# Fitting an antibody Fv to the charged helices of a viral restriction enzyme

A protein surface crowded with charges is awkward to bind, because each charged group gives up favorable contact with water when it is buried and needs a partner in return. The site here, on a viral type-2 restriction enzyme, mixed glutamates and an aspartate with lysines, arginines and scattered hydrophobic residues, mostly on helices. All structures and effects described here were computed, with none measured experimentally.

Target sequence: MVKTMTIDEAAKYLRENGVKISKETLSDGIQAEKLPFGVCIETGRSRVFMIFKRLVDKWLEEREEL

Starting Fv: VH: QVQLQESGPGLVKPSETLSLTCTVSGGSGGFNYPNYGWIRQPPGKGLEWIGSIDYSGRPSYNPSLKSRVTISVDTSKNQFSLKMNSMTAADTAVYYCARLRIIYGDYDPGRSSAVFRYWGQGTLVTVSS VL: QSALTQPPSVSGAPGQRVAISCTGSSANIGATNLVHWYQQLPRTAPKLLIYGNDKRPSGVPDRFSGSQSGTSASLVITGLQPEDEADYFCQSHDISLNAWVFGTGTKVTVL

Modelled complex:
């Protein structure tokens, strides 16, 4: 089963791990395809996000190695 | 990559206070408020969590030690510290500082756990007359 | 009365498989379902080996694997190498003790 996160959950998770990011920046970054762990689906004037926890974990691991 | 280095005295007299500092270096962007902690290991024995300080500066302590432990951070020096009062021979150990990572469960969204991702090399503290 | 119990030692020949158990309770492994593992080479600091039950950080060979079920966890080393001779510790959160707890430790000897 693929574990996903809401924007609120992901932003909190990232901040708890030292990534200073607002919910707005996170949303915009996923929509712009600048962040590799989620997708944004635009429906009219709404945005639906799918953020994949394992990709967030992989991304965090990669950042800690830099 | 982030690096941690413990500093402080290697010898402490009984009843006195241990004071250790961990200096955090490496990585980009300088010192941030990620999670840091202290762990100790008596010679030839296992590991014991002493306490930690979270991304917002809030400390948490092992309840068995809480009455005599204080952890604080000095962001201007990229340091965090441990003070432990009323030292006894039973407190002789290698003391490690560590950087923690918070992990959420893949299938249980209600729980998180700390992972001790990066460790300092450790400093032996002996409590002796 | 350690919260997480491990066998004191296990041994194997090079190339063999060894398994290290970590036995906890409903207050720790059973409550959080999260176990982490550390390798400690002689006279060195512990190093993270497995996190979140089964995840390897970069640089850890795939011959190390972890699993968790119920109140217990297991670390498996396949293709045992001489450099794997070390102490291994599991770690979890214990909600009854309100503490992060480490297992009793297991010495792996390569024969």
């Amino acid at each position: 089963m693929v574990k996903t996160m809401t924007i609120d959950e992901a932003a909190k998770y990232l901040r708890e791990n030292g990534v200073k990011i607002s919910k707005e920046t996170l949303s915009d970054g996923i929509q712009a395809e600048k962040l590799p762990f989620g997708v944004c689906i635009e429906t009219g004037r709404s945005r639906v996000f799918m953020i994949f926890k394992r990709l967030v974990d992989k991304w965090l691991e990669e950042r800690e190695e830099l | 990559q982030v690096q941690l280095q413990e500093s402080g005295p290697g010898l402490v007299k009984p009843s006195e206070t241990l004071s250790l500092t961990c200096t955090v270096s490496g990585g980009s962007g300088g010192f941030n408020y990620p999670n840091y902690g202290w762990i100790r290991q008596p010679p030839g024995k296992g590991l014991e969590w002493i306490g930690s300080i979270d991304y917002s500066g809030r400390p948490s302590y092992n309840p068995s030690l809480k009455s005599r432990v204080t952890i604080s951070v000095d962001t201007s020096k990229n340091q965090f510290s441990l003070k432990m009062n009323s030292m006894t021979a039973a407190d002789t150990a290698v003391y490690y500082c560590a950087r923690l990572r918070i992990i959420y469960g893949d299938y249980d969204p209600g729980r998180s756990s700390a992972v001790f991702r990066y460790w300092g090399q450790g400093t032996l503290v002996t409590v002796s007359s | 009365q350690s919260a997480l119990t491990q066998p004191p030692s296990v041994s194997g020949a090079p190339g063999q498989r060894v398994a290290i158990s970590c036995t906890g309770s409903s207050a720790n492994i059973g409550a959080t379902n999260l176990v982490h593992w550390y390798q400690q080479l002689p006279r060195t600091a512990p190093k993270l080996l497995i996190y979140g039950n089964d995840k390897r950080p970069s640089g850890v060979p795939d011959r190390f694997s972890g699993s968790q079920s119920g109140t217990s966890a297991s670390l498996v080393i396949t293709g045992l190498q001489p450099e794997d001779e070390a102490d291994y510790f599991c770690q979890s959160h214990d909600i009854s003790l309100n503490a992060w707890v480490f297992g009793t430790g297991t010495k792996v000897t390569v024969l």

Numbering runs sequentially along each chain rather than following an antibody scheme. Binder residues are marked VH or VL, and unmarked residues belong to the target.

In the starting model, CDR-H3 made much of the interface, reaching Tyr13, Glu16 and Asn17 in one stretch of the target and Lys53, Asp57, Glu61 and Glu64 in another. Each trial was built on the best design so far and compared with it.

## Trial 1: VH 102 and 104

Changing VH Ile102 to Arg and VH Tyr104 to Ser, both in CDR-H3, lowered predicted affinity. VH Ile102 had hydrogen-bonded to Asn17 through its backbone. VH Tyr104 had packed against Met5, Tyr13 and Glu16 and hydrogen-bonded to Lys12 and Glu16, with its backbone bonded to Lys53. The variant could not be placed reliably. Serine is too small to cover that surface, though the arginine may also have interfered.

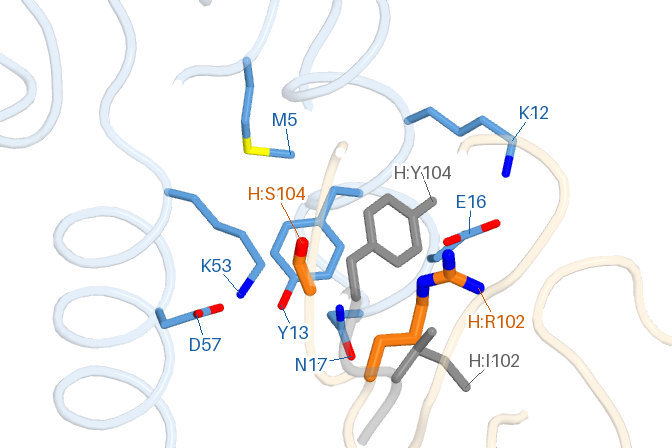
VH Ile102 to Arg and VH Tyr104 to Ser, overlaid on the earlier pose near Tyr13, Glu16 and Asn17, with old side chains gray, new ones orange and target residues blue. In every panel, a dashed line is a polar contact in that particular model; the text follows the consensus of the predictions, so the two can differ.

## Trial 2: VH 104 and 105

VH Tyr104 to His with VH Gly105 to Thr was predicted to be harmful, and the pose was uncertain. Histidine can hydrogen-bond, but its smaller ring probably could not span the patch from Met5 to Glu16. VH Gly105 had only grazed Lys53, yet a branched threonine there could have strained the loop.

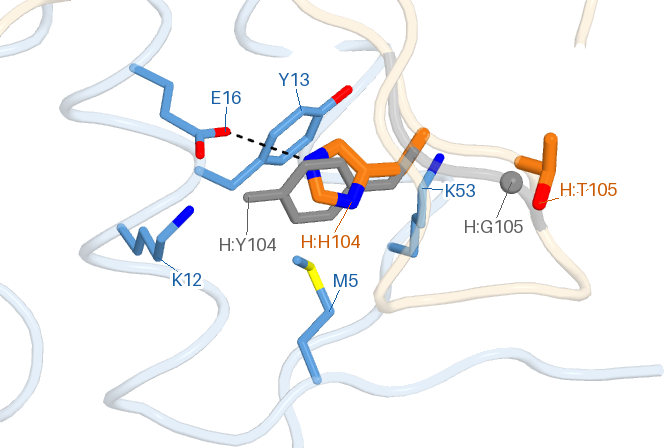
VH Tyr104 to His and VH Gly105 to Thr, with Met5, Tyr13, Glu16 and Lys53.

## Trial 3: VH 102 and 104

With VH Ile102 to Val and VH Tyr104 to Trp, predicted binding improved, and both substitutions were carried forward. The valine kept the backbone bond to Asn17 and now packed against Glu16. The tryptophan retained the tyrosine's packing and its bonds to Glu16 and Lys53, traded the Lys12 hydrogen bond for packing, and reached Glu9. A broad indole suits the aliphatic stems of such charged side chains, and the pair's extra packing apparently outweighed a lost salt bridge from VH Arg117 to Glu64.

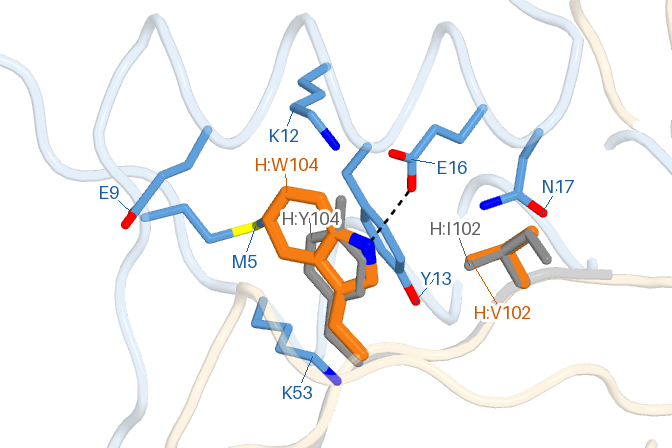
VH Ile102 to Val and VH Tyr104 to Trp, with Met5, Glu9, Lys12, Tyr13, Glu16 and Asn17.

## Trial 4: VH 35 and 99

Predicted affinity fell sharply with VH Asn35 to Asp in CDR-H1 and VH Arg99 to Asn in CDR-H3. VH Asn35 had hydrogen-bonded to the backbone of Glu16, and VH Arg99 had formed a salt bridge with Glu64. No dependable pose emerged. Aspartate lacks asparagine's donor group, and both substitutions made the binder more negative near glutamates, so either could have been responsible.

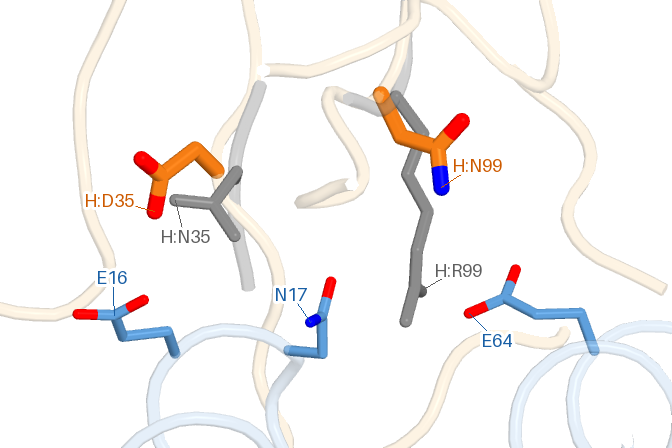
VH Asn35 to Asp and VH Arg99 to Asn, overlaid on the earlier pose near Glu16, Asn17 and Glu64.

## Trial 5: VH 36 and 109

VH Tyr36 to Trp in CDR-H1, together with VH Pro109 to Leu in CDR-H3, was expected to enhance affinity, and both were kept. The proline had merely brushed Lys3 and Glu9, whereas the longer leucine packed against Lys3 and Lys53, presumably along their hydrocarbon stems. Neither residue at VH 36 touched the target consistently, but nearby VH Phe31 gained packing against Leu60, Arg63 and Glu64. The benefit could have come from either loop.

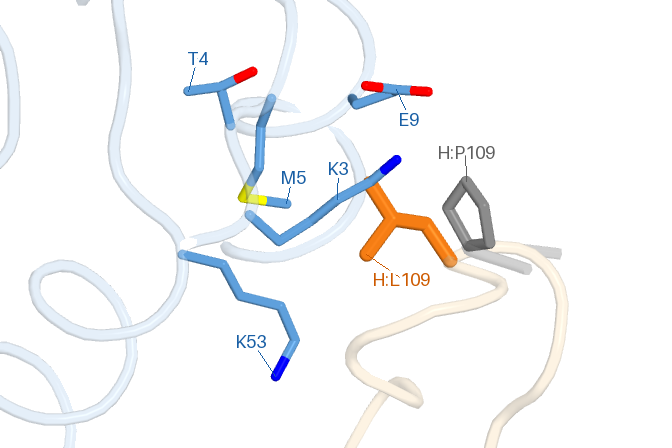
VH Pro109 to Leu, with Lys3, Glu9 and Lys53.

## Trial 6: VH 104

VH Trp104 to Phe, on its own, greatly reduced predicted binding. The tryptophan had covered Met5, Glu9, Lys12, Tyr13 and Glu16 while hydrogen-bonding to Glu16, and the phenylalanine variant had no trustworthy pose. Considering the earlier tyrosine and histidine too, the position seemed to need both a large ring and a hydrogen-bond donor.

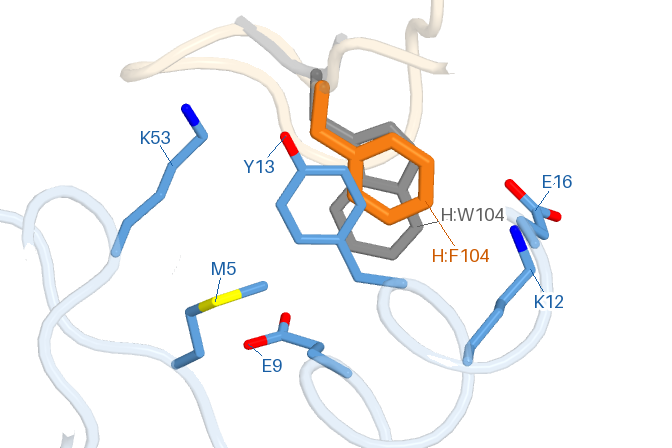
VH Trp104 to Phe, with Met5, Glu9, Lys12, Tyr13 and Glu16.

## Trial 7: VH 117

Predicted affinity decreased when VH Arg117, late in CDR-H3, was changed to Asn. Its salt bridge with Glu64, present again in the best design so far, became a hydrogen bond from a neutral amide. VH Phe31 also lost its packing against Val19, Leu60 and Arg63. A long, positive side chain probably held this acidic end of the helix better.

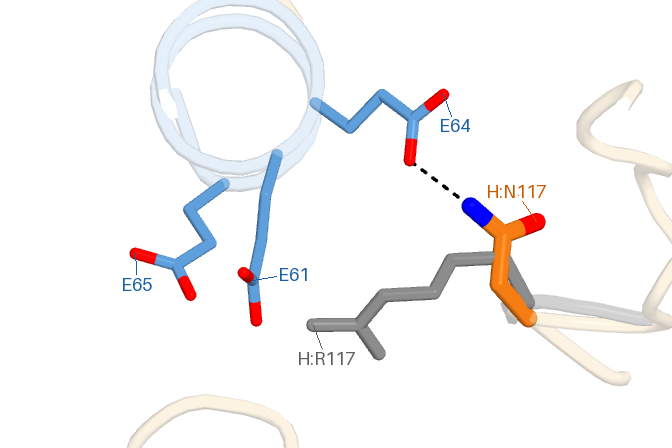
VH Arg117 to Asn, with Glu61, Glu64 and Glu65.

## Trial 8: VH 31 and 104

Combining VH Phe31 to Ile with VH Trp104 to Tyr gave lower predicted affinity. In CDR-H1, the phenylalanine had lain against Asn17, Val19, Leu60, Arg63 and Glu64, while isoleucine reached only Gly18. Neighboring VH Asn32 and VH Tyr33 lost their holds on Lys20 and Gly18, respectively. The tyrosine at VH 104 regained the Lys12 hydrogen bond but gave up packing against Glu9 and Lys12. Both smaller side chains covered less surface, which plausibly explained the decline.

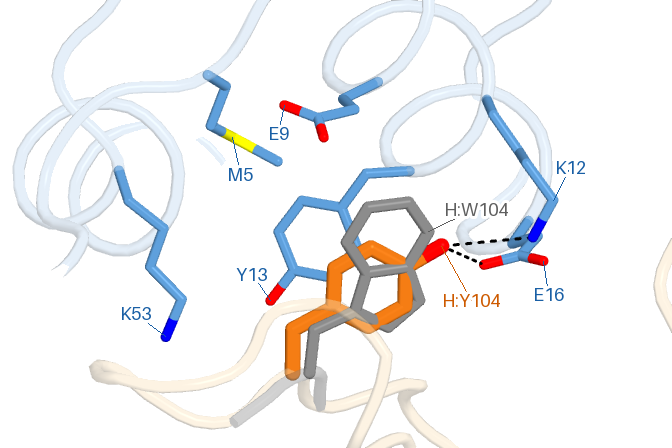
VH Trp104 to Tyr, with Glu9, Lys12, Tyr13 and Glu16.

## Trial 9: VH 99 and 101

VH Arg99 to Lys plus VH Arg101 to Gly was predicted to be very harmful and left the binding mode unresolved. By this stage VH Arg99 made only marginal contact with Glu64, and lysine preserved its charge. VH Arg101, however, had formed salt bridges with Asp57 and Glu64 and packed against Glu61. Removing that side chain was the likelier cause, although it was not tested alone.

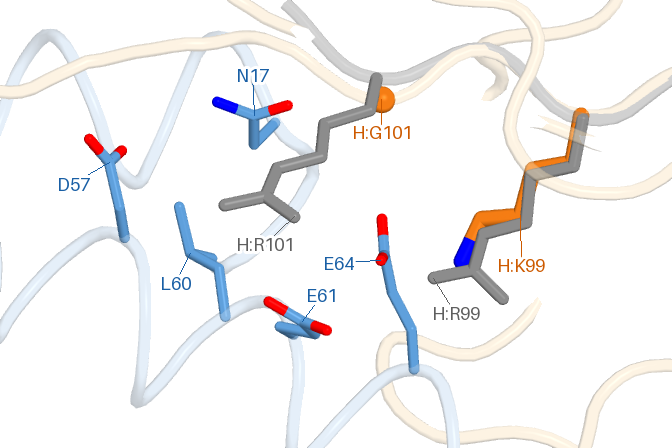
VH Arg99 to Lys and VH Arg101 to Gly, overlaid on the earlier pose near Asp57, Glu61 and Glu64.

## Trial 10: VL 51

Changing the framework residue VL Tyr51 to Lys increased predicted affinity, and the variant became the best design so far. The tyrosine had scarcely reached Glu61, but the lysine formed a salt bridge with it, a natural match for this acidic helix face. VH Arg101 also gained a hydrogen bond to Asn17, while VH Gln1 lost a backbone bond to Leu66.

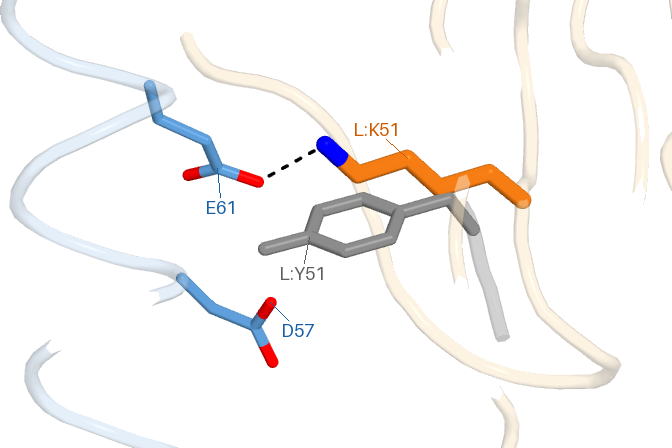
VL Tyr51 to Lys, with Asp57 and Glu61.

## Trial 11: VH 101 and 117

Predicted binding was much reduced by VH Arg101 to Leu and VH Arg117 to Ser. VH Arg101 had bridged Asp57 and Glu64, hydrogen-bonded to Asn17 and packed against Asn17 and Leu60; leucine kept only a glancing contact with Asn17. At VH 117, a serine hydrogen bond replaced the salt bridge and packing with Glu64. VH Arg99 stepped in to pair with Glu64, but apparently could not compensate for the missing charges.

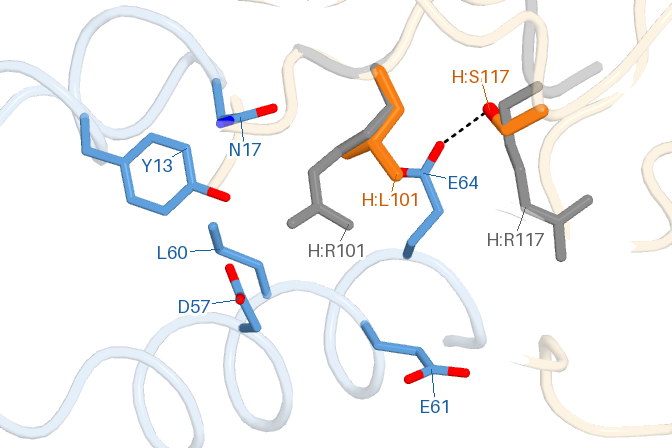
VH Arg101 to Leu and VH Arg117 to Ser, with Asn17, Asp57, Leu60 and Glu64.

## Trial 12: VH 34 and VL 55

VH Pro34 to Tyr in CDR-H1 and VL Lys55 to Leu in CDR-L2 together lowered predicted affinity substantially. Neither original residue had a persistent target contact. The tyrosine just reached Arg63 and Leu66, and the leucine skimmed Arg54. Other contacts were gained, including VH Tyr55 against Lys20, so the contacts did not explain the loss.

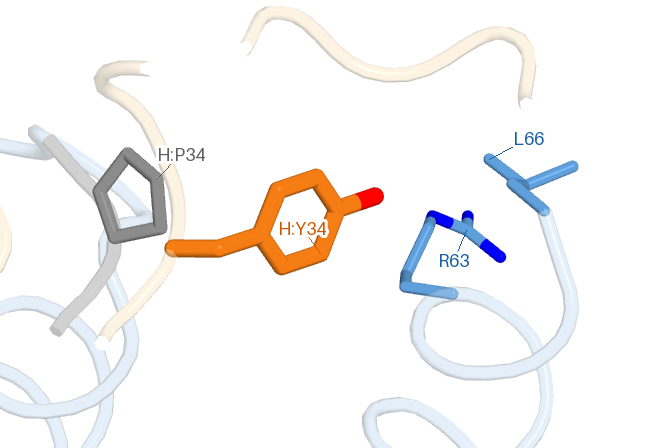
VH Pro34 to Tyr, with Arg63 and Leu66.

## Trial 13: VH 34

VH Pro34 to Tyr alone was also expected to reduce affinity strongly, so it could have accounted for the preceding result. The tyrosine hydrogen-bonded to the backbone of Arg63, and VH Tyr55 and VH Arg99 gained contacts. However, VH Ser112 lost its bond to Glu16 and VH Arg117 its salt bridge with Glu64. The rigid proline may have set the shape of CDR-H1, or the tyrosine's bulk may have shifted the fit.

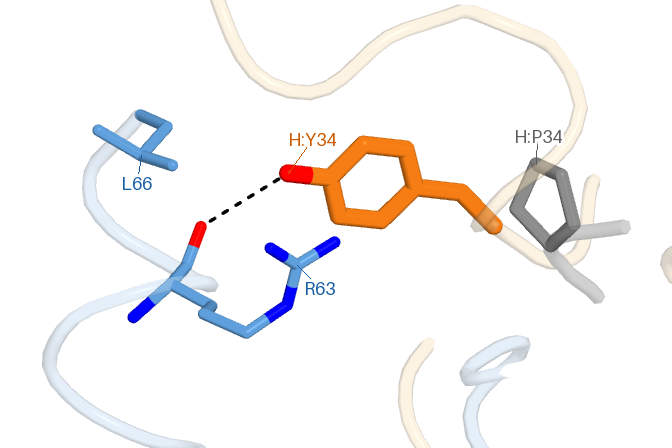
VH Pro34 to Tyr as a single substitution, with Arg63 and Leu66.

## Trial 14: VH 103

Predicted binding was essentially unchanged by VH Ile103 to Val, which was not adopted. Both branched hydrophobic residues sat at the fringe of Tyr13, so a methylene probably mattered little. The salt bridge from VL Lys51 to Glu61 disappeared without evident cost, a reason not to credit that bridge alone for the gain in trial 10.

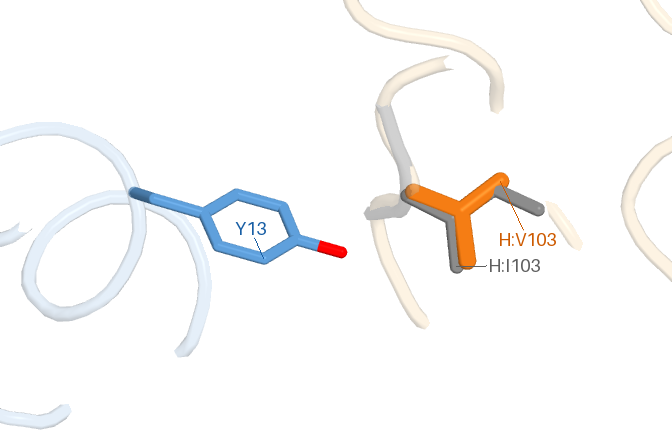
VH Ile103 to Val, beside Tyr13.

## Trial 15: VH 112 and VL 55

With VH Ser112 to Lys in CDR-H3 and VL Lys55 to Leu, predicted affinity was much lower. The serine's hydrogen bond to Glu16 became a salt bridge, but the new lysine also lay close to Lys12, where repulsion may have offset the attraction. VH Arg101 lost its bond to Asn17, and VH Tyr118 its packing against Glu64. VL 55 stayed without a steady contact, though an indirect effect could not be excluded.

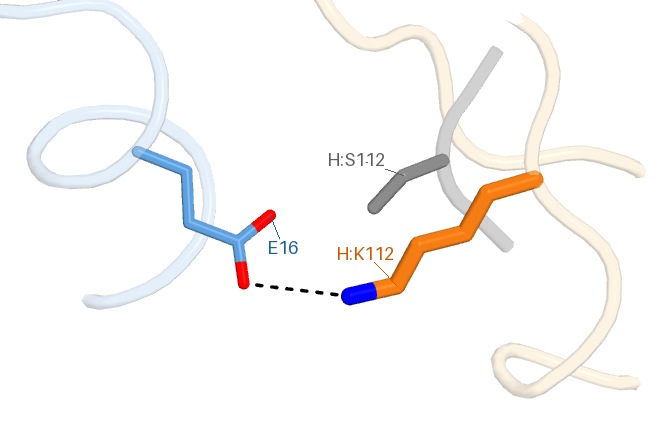
VH Ser112 to Lys beside Glu16, with the earlier binder overlaid on the new pose.

## Trial 16: VH 106 and 118

VH Asp106 to Gly and VH Tyr118 to Leu, both in CDR-H3, caused a large decrease in predicted affinity. The aspartate had paired with Lys53 despite lying near Asp57; glycine offered only a backbone bond to Lys3. The tyrosine had packed against Glu64 and hydrogen-bonded to its backbone, and leucine did neither. The bonds from VH Arg101 to Asn17 and VH Ser112 to Glu16 also vanished, suggesting a wider loosening of the loop.

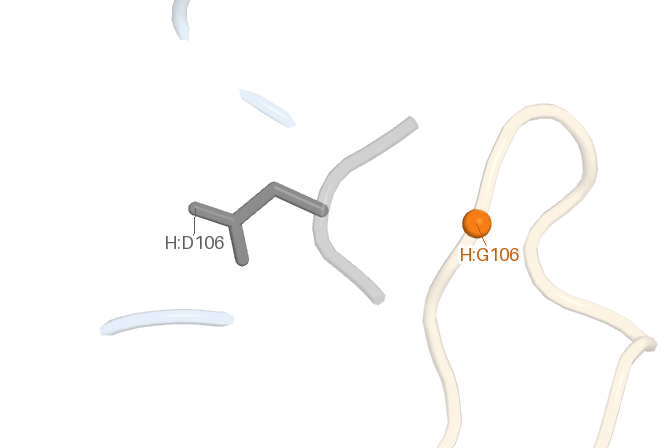
VH Asp106 to Gly, with the earlier binder overlaid on the new pose and no target residue near enough to draw.

## Trial 17: VH 118

The single substitution VH Tyr118 to Gly was predicted to be highly harmful. Contact with Glu64 was lost at this position, and the same bonds from VH Arg101 and VH Ser112 broke, even with VH Asp106 intact. The tyrosine's ring and hydroxyl therefore seemed to brace CDR-H3 against the target, which left the cost of removing the aspartate uncertain.

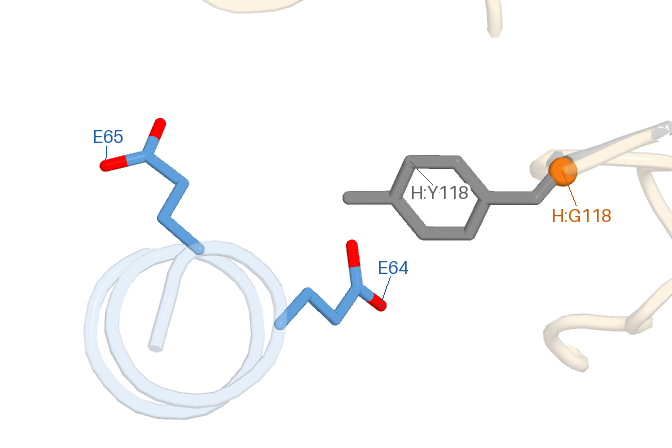
VH Tyr118 to Gly, with Glu64 and Glu65.

## Trial 18: VH 103 and 109

Predicted affinity dropped steeply with VH Ile103 to Thr and VH Leu109 to Asp, and no convincing pose remained. The leucine had packed against Lys3, Glu9 and Lys53. Aspartate might seem to suit the lysines, but it removed hydrophobic surface and would have brought negative charge toward Glu9. The polar threonine may also have hurt, since the tolerated valine at VH 103 had stayed hydrophobic.

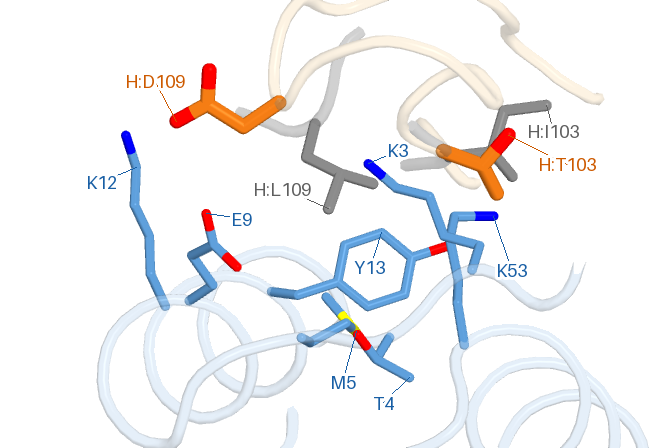
VH Ile103 to Thr and VH Leu109 to Asp, with Lys3, Glu9, Tyr13 and Lys53.

## What the predictions favored

The best design overall came from trial 10 and carried VH Tyr36 to Trp, VH Ile102 to Val, VH Tyr104 to Trp, VH Pro109 to Leu and VL Tyr51 to Lys. Its interface was modelled with confidence, and its predicted affinity was far higher than that of the starting Fv.

Final Fv: VH: QVQLQESGPGLVKPSETLSLTCTVSGGSGGFNYPNWGWIRQPPGKGLEWIGSIDYSGRPSYNPSLKSRVTISVDTSKNQFSLKMNSMTAADTAVYYCARLRVIWGDYDLGRSSAVFRYWGQGTLVTVSS VL: QSALTQPPSVSGAPGQRVAISCTGSSANIGATNLVHWYQQLPRTAPKLLIKGNDKRPSGVPDRFSGSQSGTSASLVITGLQPEDEADYFCQSHDISLNAWVFGTGTKVTVL

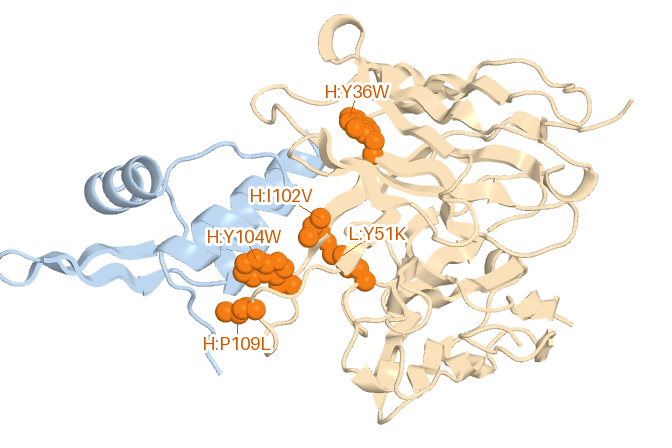
The final complex, with the target pale blue, the binder pale orange and side chains that differ from the start as orange spheres.

On the surface formed by Met5, Glu9, Lys12, Tyr13 and Glu16, the predictions favored a large aromatic residue able to donate a hydrogen bond, with tryptophan at VH 104 in the best designs. Hydrophobic packing also accompanied the gains, from VH Val102 against Glu16, VH Leu109 against Lys3 and Lys53, and VH Phe31 near Val19 and Arg63, though none was isolated.

Along Asp57, Glu61 and Glu64, they favored long positive side chains at VH 101, VH 117 and VL 51, with VH Tyr118 holding Glu64. Around Glu16, the preferred designs kept the neutral hydrogen bonds of VH Asn35 and VH Ser112.

The predictions argued against shrinking VH 104 or VH 118, neutralizing the arginines that faced the acidic helix, and replacing VH Pro34 with tyrosine. Less certainly, they disfavored new charges beside like charges on the target, even with an oppositely charged partner nearby.